Interviewer: The target is a DUF1850 domain-containing protein from Bacillaceae.

Target sequence: MQIYLPYNDTVFWEEKIQPHDTFYHEYLHSVELSPVREYFTVDEEFRMIATESWTKSFGAGLPYETKDHFEIVDGFFVIQDHRELEYLNILPSHLYPHSFYFGEESIDLSGELSGERIRIQVVHHE

Starting binder: QSLNRRRRRILFGIWFHLRRKARRKGKDFDKLFDKAEEFEELFMDPDFSVEKLKEFVKNNKDLFKYASPEQMDKLKEILKEQ

Here is the predicted structure of the unmutated complex.
């Protein structure tokens, strides 16, 4: 799995990933100043799957579509999702924290890559 | 101002929803992601104006078609305010 900079054609970070491994990123809600997390897994075909989003708020009023697919855990709204991605697009803020987590690895995206368009992607290496 | 903060909370909720919709796959969704990030930059800019928001929505209908009816109603109310 890579953190890739598509506009610079650069691999910033890379680690081996296995089916059923999970990763997440966390950023600060720029209006509420509260954490937002998004969780992902990799399936048996090495496809990236969005699983959960954790937020203290998603703005005024929850949409009706979220009431059927969310829980409240430790004051977070937890939204279930099972959506395949080819890659995850991120644009880290220069003003607010944004971090990436995989196993024991942690990366300060806003400290290292602020203003850089990045992709988190699973690639085949030889 | 407090009104600007209330507007930003509504716009952030719309942005969060639109960005999640734009995280499908393919080149068209990369473009929608970029438009969603431009939307956040717009409402977080100290030089925000309702006229800039109106122009953005008009020029990016392909993005806002993914907004819920409730979100579009809230957006339309913001566009009427001074």
């Amino acid at each position: 799995m890579q953190i890739y900079l598509p506009y610079n054609d650069t691999v910033f970070w890379e680690e081996k990933i296995q089916p059923h491994d999970t990763f997440y990123h966390e950023y600060l809600h720029s209006v509420e100043l509260s954490p937002v997390r998004e969780y992902f897994t990799v399936d048996e075909e090495f496809r990236m799957i969005a699983t959960e989003s954790w937020t203290k708020s998603f703005g005024a009023g929850l949409p009706y579509e979220t009431k059927d697919h969310f829980e409240i855990v430790d004051g977070f709204f937890v939204i279930q999702d099972h959506r395949e991605l080819e890659y995850l697009n991120i644009l880290p803020s220069h003003l607010y924290p944004h971090s990436f987590y995989f196993g024991e690895e942690s990366i300060d995206l806003s400290g290292e890559l602020s203003g850089e368009r990045i992709r988190i992607q699973v690639v085949h290496h030889e | 101002q407090s009104l600007n903060r209330r507007r930003r909370r509504i716009l952030f909720g719309i942005w969060f929803h639109l960005r999640r919709k734009a995280r499908r796959k393919g080149k068209d969704f990369d473009k929608l992601f970029d438009k969603a990030e431009e939307f956040e930059e717009l409402f977080m800019d100290p030089d925000f104006s309702v006229e800039k928001l109106k122009e953005f929505v008009k020029n990016n209908k392909d993005l806002f078609k993914y907004a819920s009816p409730e979100q579009m109603d809230k957006l339309k109310e913001i566009l009427k305010e001074q």

Designer: Every structure and outcome here is computed, and none is measured.

Interviewer: Are the binder mutations K25E, E37Q and E70D bad news for binding?

Designer: Yes, predicted binding falls. E37 rests against target L91, while K25 only grazes target E86, and E70 target P63 and Y64. A glutamate near E86 could be repelled, but the variant has no reliable pose to check that against.

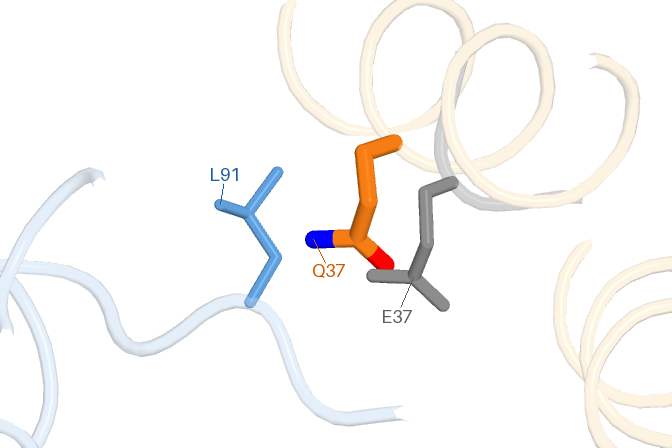
E37Q beside target L91, with the old side chain gray, the new one orange and target residues blue. Here and below, any dashes link polar atoms that lie close in one sampled model; a bond that most other predictions lack is treated as absent in the text.

Interviewer: Does the D34Q, M44N, K74F variant bind less well than the working design, still our starting sequence?

Designer: Yes, less well in the prediction, and its placement is uncertain. Glutamine lacks the charge for D34's salt bridge with target R117, and phenylalanine cannot supply K74's hydrogen bond to the target's A60 backbone. M44 has little contact to lose.

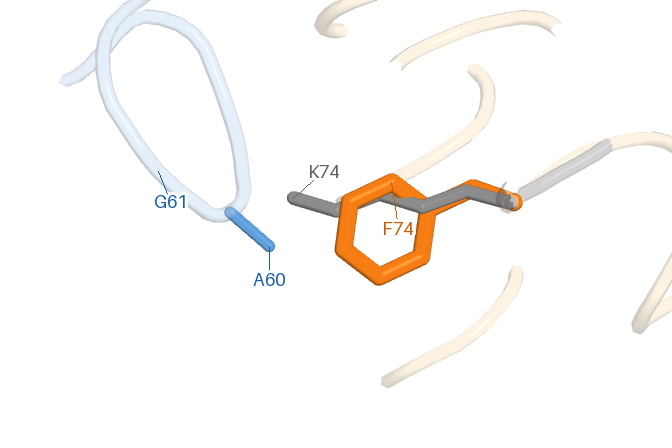
K74F near target A60 and G61, overlaid on the earlier pose.

Interviewer: Tell me if R19L with D34Y compromises binding.

Designer: Yes, modelled binding is compromised, with no dependable pose. R19 hydrogen-bonds to target Y27 and pairs with target E38, neither of which leucine can do. Tyrosine also removes the charge facing target R117, so either mutation could be responsible.

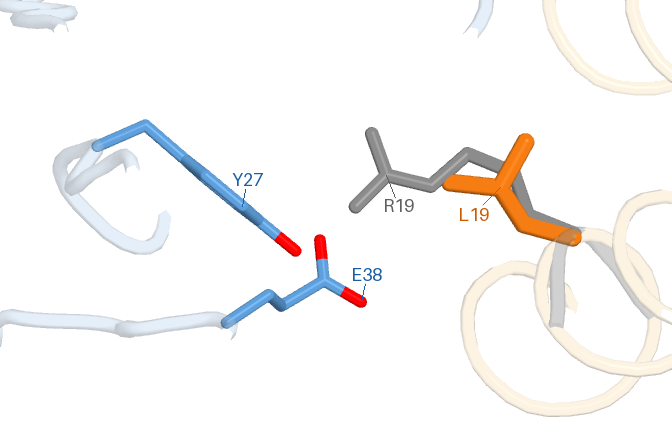
R19L near target Y27 and E38, overlaid on the earlier pose.

Interviewer: Classify the effect of F12S and F33V on affinity: enhancing, neutral or detrimental?

Designer: Detrimental, as computed. F12 lies against target H29 and V31, and F33 against target N89, I90 and R117. The smaller side chains probably cover less of both patches, though no clear pose emerges.

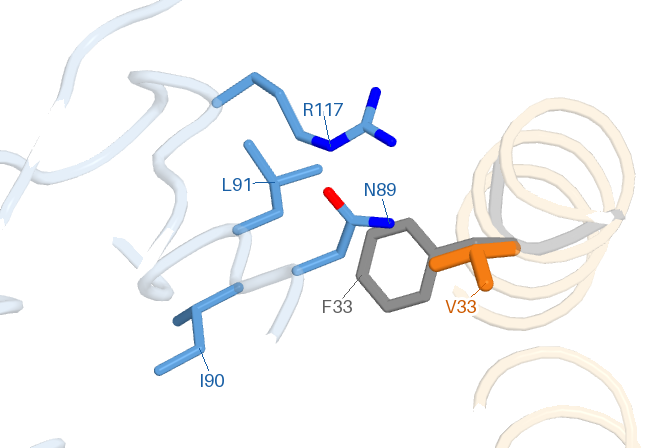
F33V near target N89, I90, L91 and R117, overlaid on the earlier pose.

Interviewer: Do R23L and E40R compromise binding relative to the working design?

Designer: No, they are a predicted improvement, and both carry forward. L23 gives up a salt bridge with target E38 but still meets target L88, a natural partner for leucine. R40 loses the hydrogen bond to target S30 and just brushes target L91.

Elsewhere, D34 gains a hydrogen bond to target Y7 and M44 settles against target Y96, while F16 leaves target V36 and R19 loses its bond to target Y27. The benefit may come from this overall resettling.

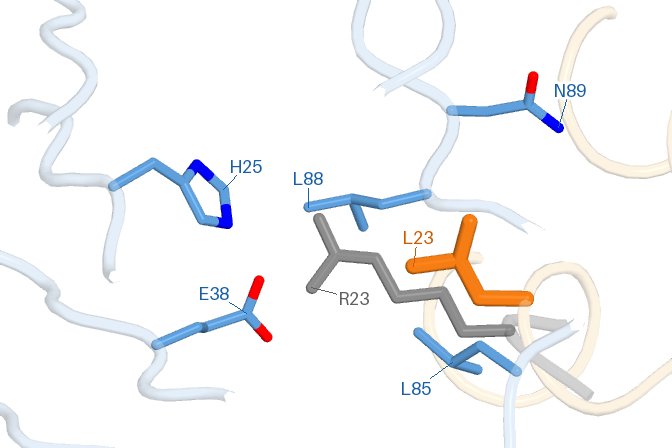
R23L among target H25, E38, L85, L88 and N89.

Interviewer: Is the combination R19I, F33A and M44I bad news?

Designer: Yes, very bad news in the model, which cannot place the binder reliably. Isoleucine cannot keep R19's salt bridge with target E38, and alanine removes the ring spanning target N89, I90, L91 and R117. Branching at 44 may also disturb the fit against target S30 and Y96.

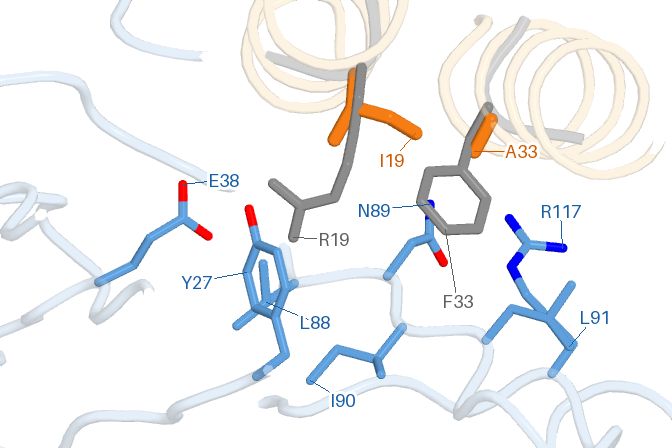
R19I and F33A near target Y27, E38, N89, I90 and R117, overlaid on the earlier pose.

Interviewer: Does the G13T, D34I, R40W variant bind less well?

Designer: Yes, far less well by prediction, without a settled pose. Isoleucine cannot reproduce D34's polar links to target Y7 and R117. G13 and R40 only skim target G61 and L91, respectively, but larger replacements might crowd them.

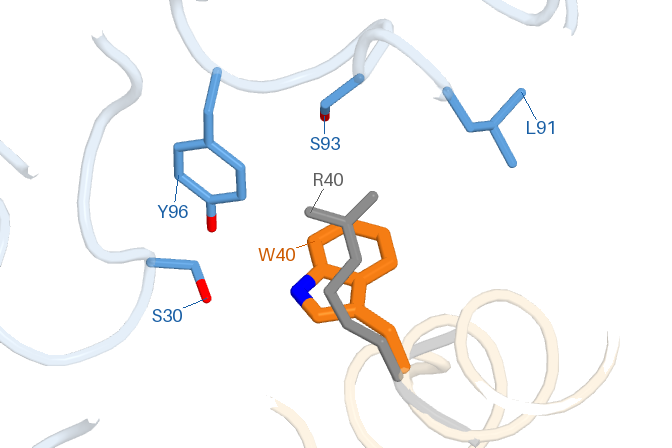
R40W near target S30, L91, S93 and Y96, overlaid on the earlier pose.

Interviewer: Tell me whether R8P and F33W compromise binding.

Designer: Yes, computed binding drops sharply and the pose is unresolved. R8 leans on target V31 from the first helix, which proline is likely to distort. Tryptophan may be too large for F33's place beside target I90, but the proline prevents a separate verdict.

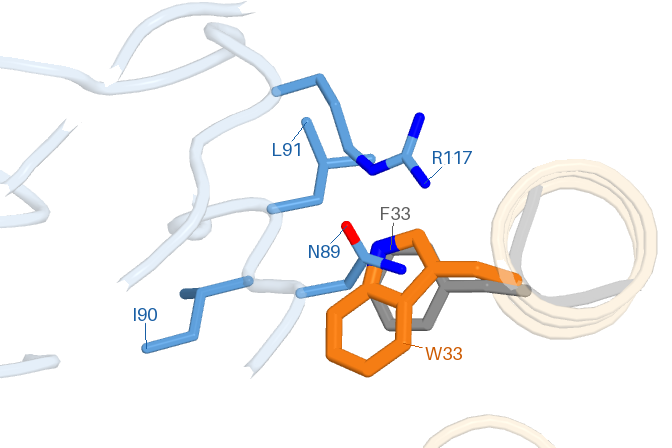
F33W near target N89, I90, L91 and R117, overlaid on the earlier pose.

Interviewer: How would you classify R20Y, L23A and F33Q: enhancing, neutral or detrimental?

Designer: Strongly detrimental, the prediction says, with no trustworthy pose. R20 sits near the like-charged target R83 but also pairs with target D81, and tyrosine removes both effects. The other mutations probably weaken packing against target L88 and around target I90.

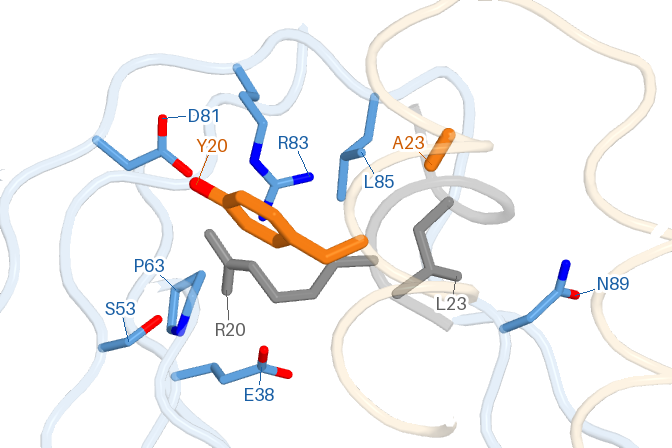
R20Y and L23A near target E38, D81, R83, L85 and N89, overlaid on the earlier pose.

Interviewer: Do R5Q, R24A and D34K compromise binding relative to the working design?

Designer: Yes, severely in the model, and placement is unclear. R24 has no lasting contact, but R5 forms a salt bridge with target E32. Lysine at 34 would put a positive charge by target R117, plausibly turning attraction into repulsion.

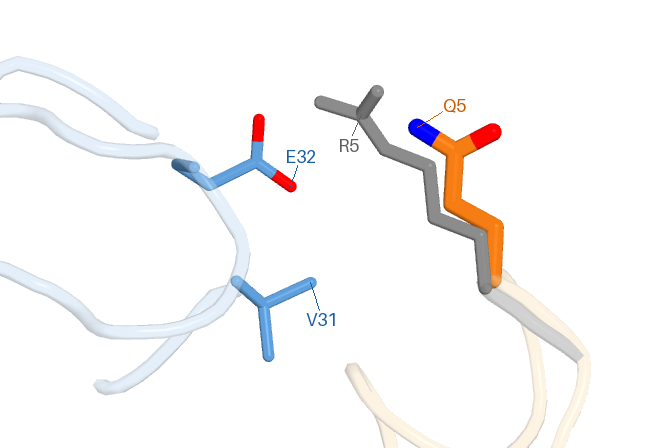
R5Q near target V31 and E32, overlaid on the earlier pose.

Interviewer: Is R5Y with D34Y bad news?

Designer: Yes, predicted binding is much poorer, with no firm pose. Tyrosines can hydrogen-bond, but they lack the charges that pair R5 with target E32 and D34 with target R117.

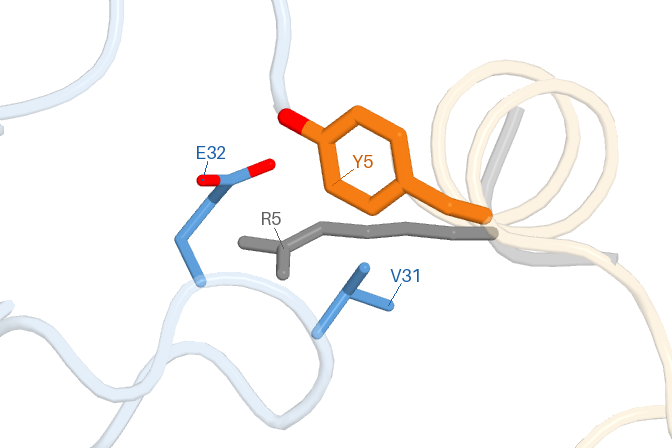
R5Y near target V31 and E32, overlaid on the earlier pose.

Interviewer: Does the F33Y, E37F variant bind less well?

Designer: Yes, it is expected to bind far less well. Both original residues touch target L91. An added hydroxyl and a new ring one helical turn apart could crowd that patch, though without a reliable pose this is conjecture.

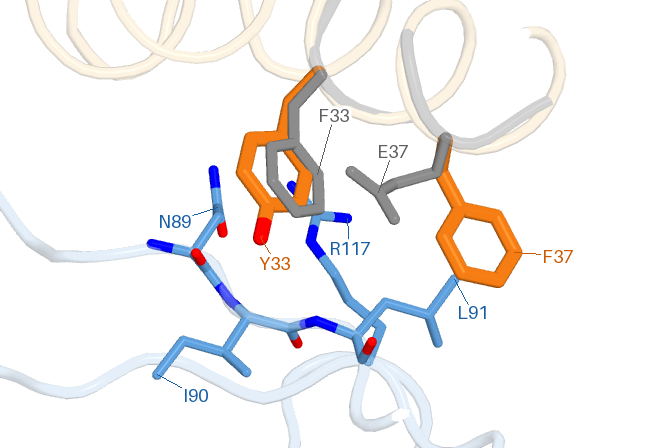
F33Y and E37F near target N89, I90, L91 and R117, overlaid on the earlier pose.

Interviewer: Tell me if A36V and M44E compromise binding.

Designer: They don't; predicted binding strengthens greatly, and this becomes the working design. E44 keeps methionine's packing against target S30 and Y96 and adds a hydrogen bond to S30, whose hydroxyl suits a carboxylate. Position 36 makes no steady target contact either way, but valine could contribute indirectly. Meanwhile, R9 gains contact with target G59, and F33 slips off target L91.

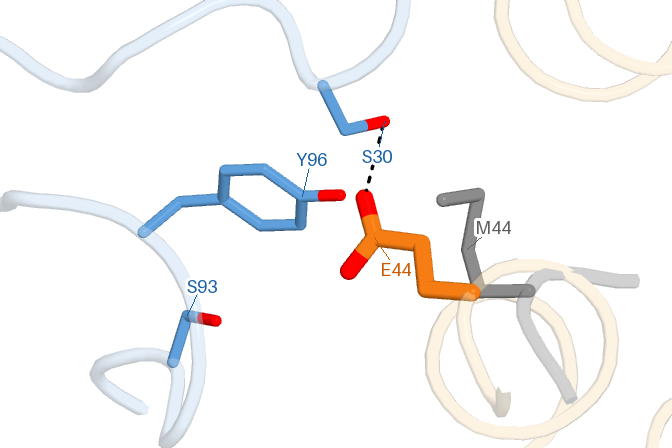
M44E beside target S30, S93 and Y96.

Interviewer: Classify L23F with E44K: enhancing, neutral or detrimental?

Designer: Heavily detrimental, as modelled, leaving the pose in doubt. Lysine cannot accept a hydrogen bond from target S30 as glutamate can. Phenylalanine may also be too bulky where L23 fits against target L88 and N89.

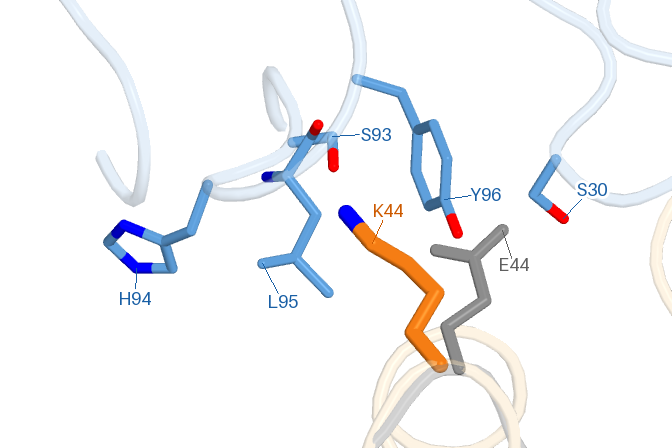
E44K near target S30, S93, H94, L95 and Y96, overlaid on the earlier pose.

Interviewer: Do R9I and R40H compromise binding relative to the working design?

Designer: Yes, the prediction is poorer. I9 packs against target V31 and A60, but loses arginine's salt bridge with target E32 and its contact with target G59. R40 hydrogen-bonds to the target's L91 backbone in the working design, whereas the shorter histidine only grazes target S30. E44 also stops packing against target Y96. The new nonpolar contacts apparently don't repay these losses.

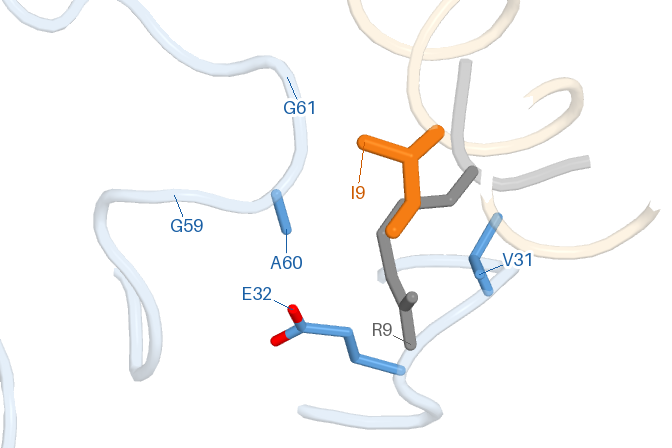
R9I among target V31, E32, G59, A60 and G61.

Interviewer: Are R7I, H17Y and F56Y bad news?

Designer: No, they are good news for predicted binding, and all three are kept. H17 only brushes target P63, and none of the new side chains holds a steady target contact. F16 gains packing against target L62 while R9 loses target G59, but the contacts don't clearly explain the gain.

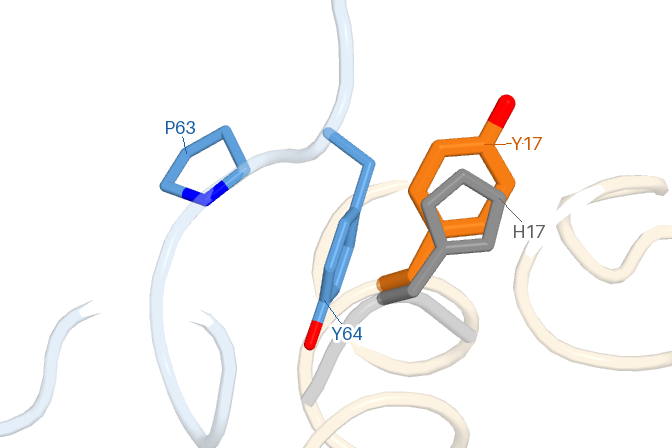
H17Y near target P63 and Y64.

Interviewer: Does the W15Y, K35D variant bind less well?

Designer: Yes, much less well as computed, and it cannot be placed with confidence. W15 rests on target Y27, which a smaller ring may cover less effectively. K35 has no steady target contact, but aspartate could destabilize its helix.

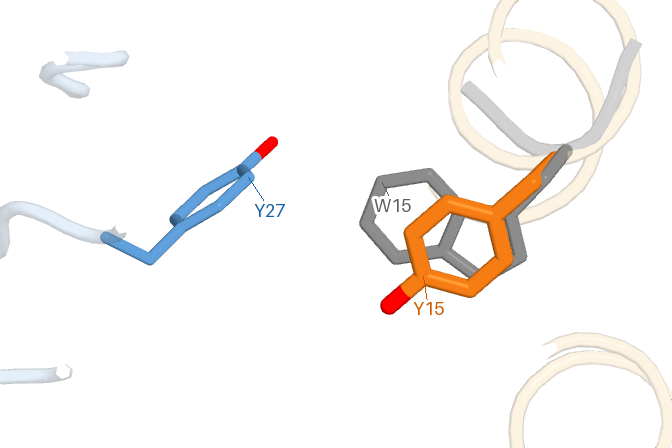
W15Y near target Y27, overlaid on the earlier pose.

Interviewer: Which design comes out best?

Designer: The one carrying R7I, H17Y, R23L, A36V, E40R, M44E and F56Y. Its predicted binding is far better than the start's, and its interface is confidently modelled.

Final binder: QSLNRRIRRILFGIWFYLRRKALRKGKDFDKLFDKVEEFRELFEDPDFSVEKLKEYVKNNKDLFKYASPEQMDKLKEILKEQ

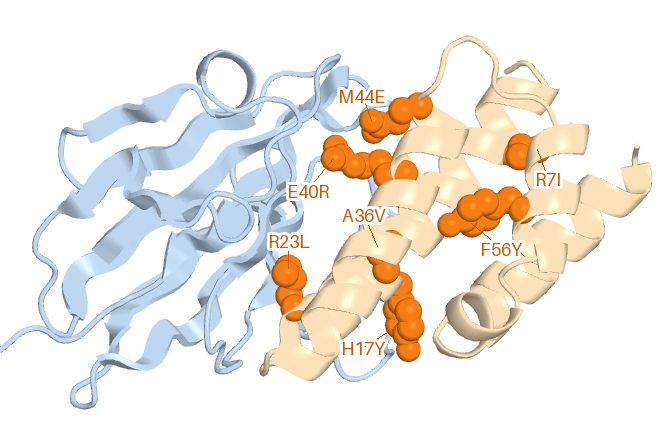
The final complex, with the target pale blue, the binder pale orange and side chains that differ from the start as orange spheres.

Interviewer: What does this target want from a binder?

Designer: The predictions favor two helices combining paired charges with well-sized packing residues. On the first, arginines at 5 and 9 meet target E32, R19 meets target E38, and R20 meets target D81. The rings of F12, W15 and F16 cover target H29, Y27 and L62 with P63, respectively, while leucine at 23 fits target L88.

On the second, they favor aspartates at 30 and 34 facing the target's arginines, R117 for both and R119 for D30. F33 lies over target N89, I90 and R117, with E37 against target L91. Arginine at 40 reaches the L91 backbone, and glutamate at 44 bonds to target S30.

They argue against removing the charges at 5, 9, 19 or 34, replacing F33, or putting proline in the first helix. Every variant combines mutations, so these are patterns across variants rather than effects established for single residues.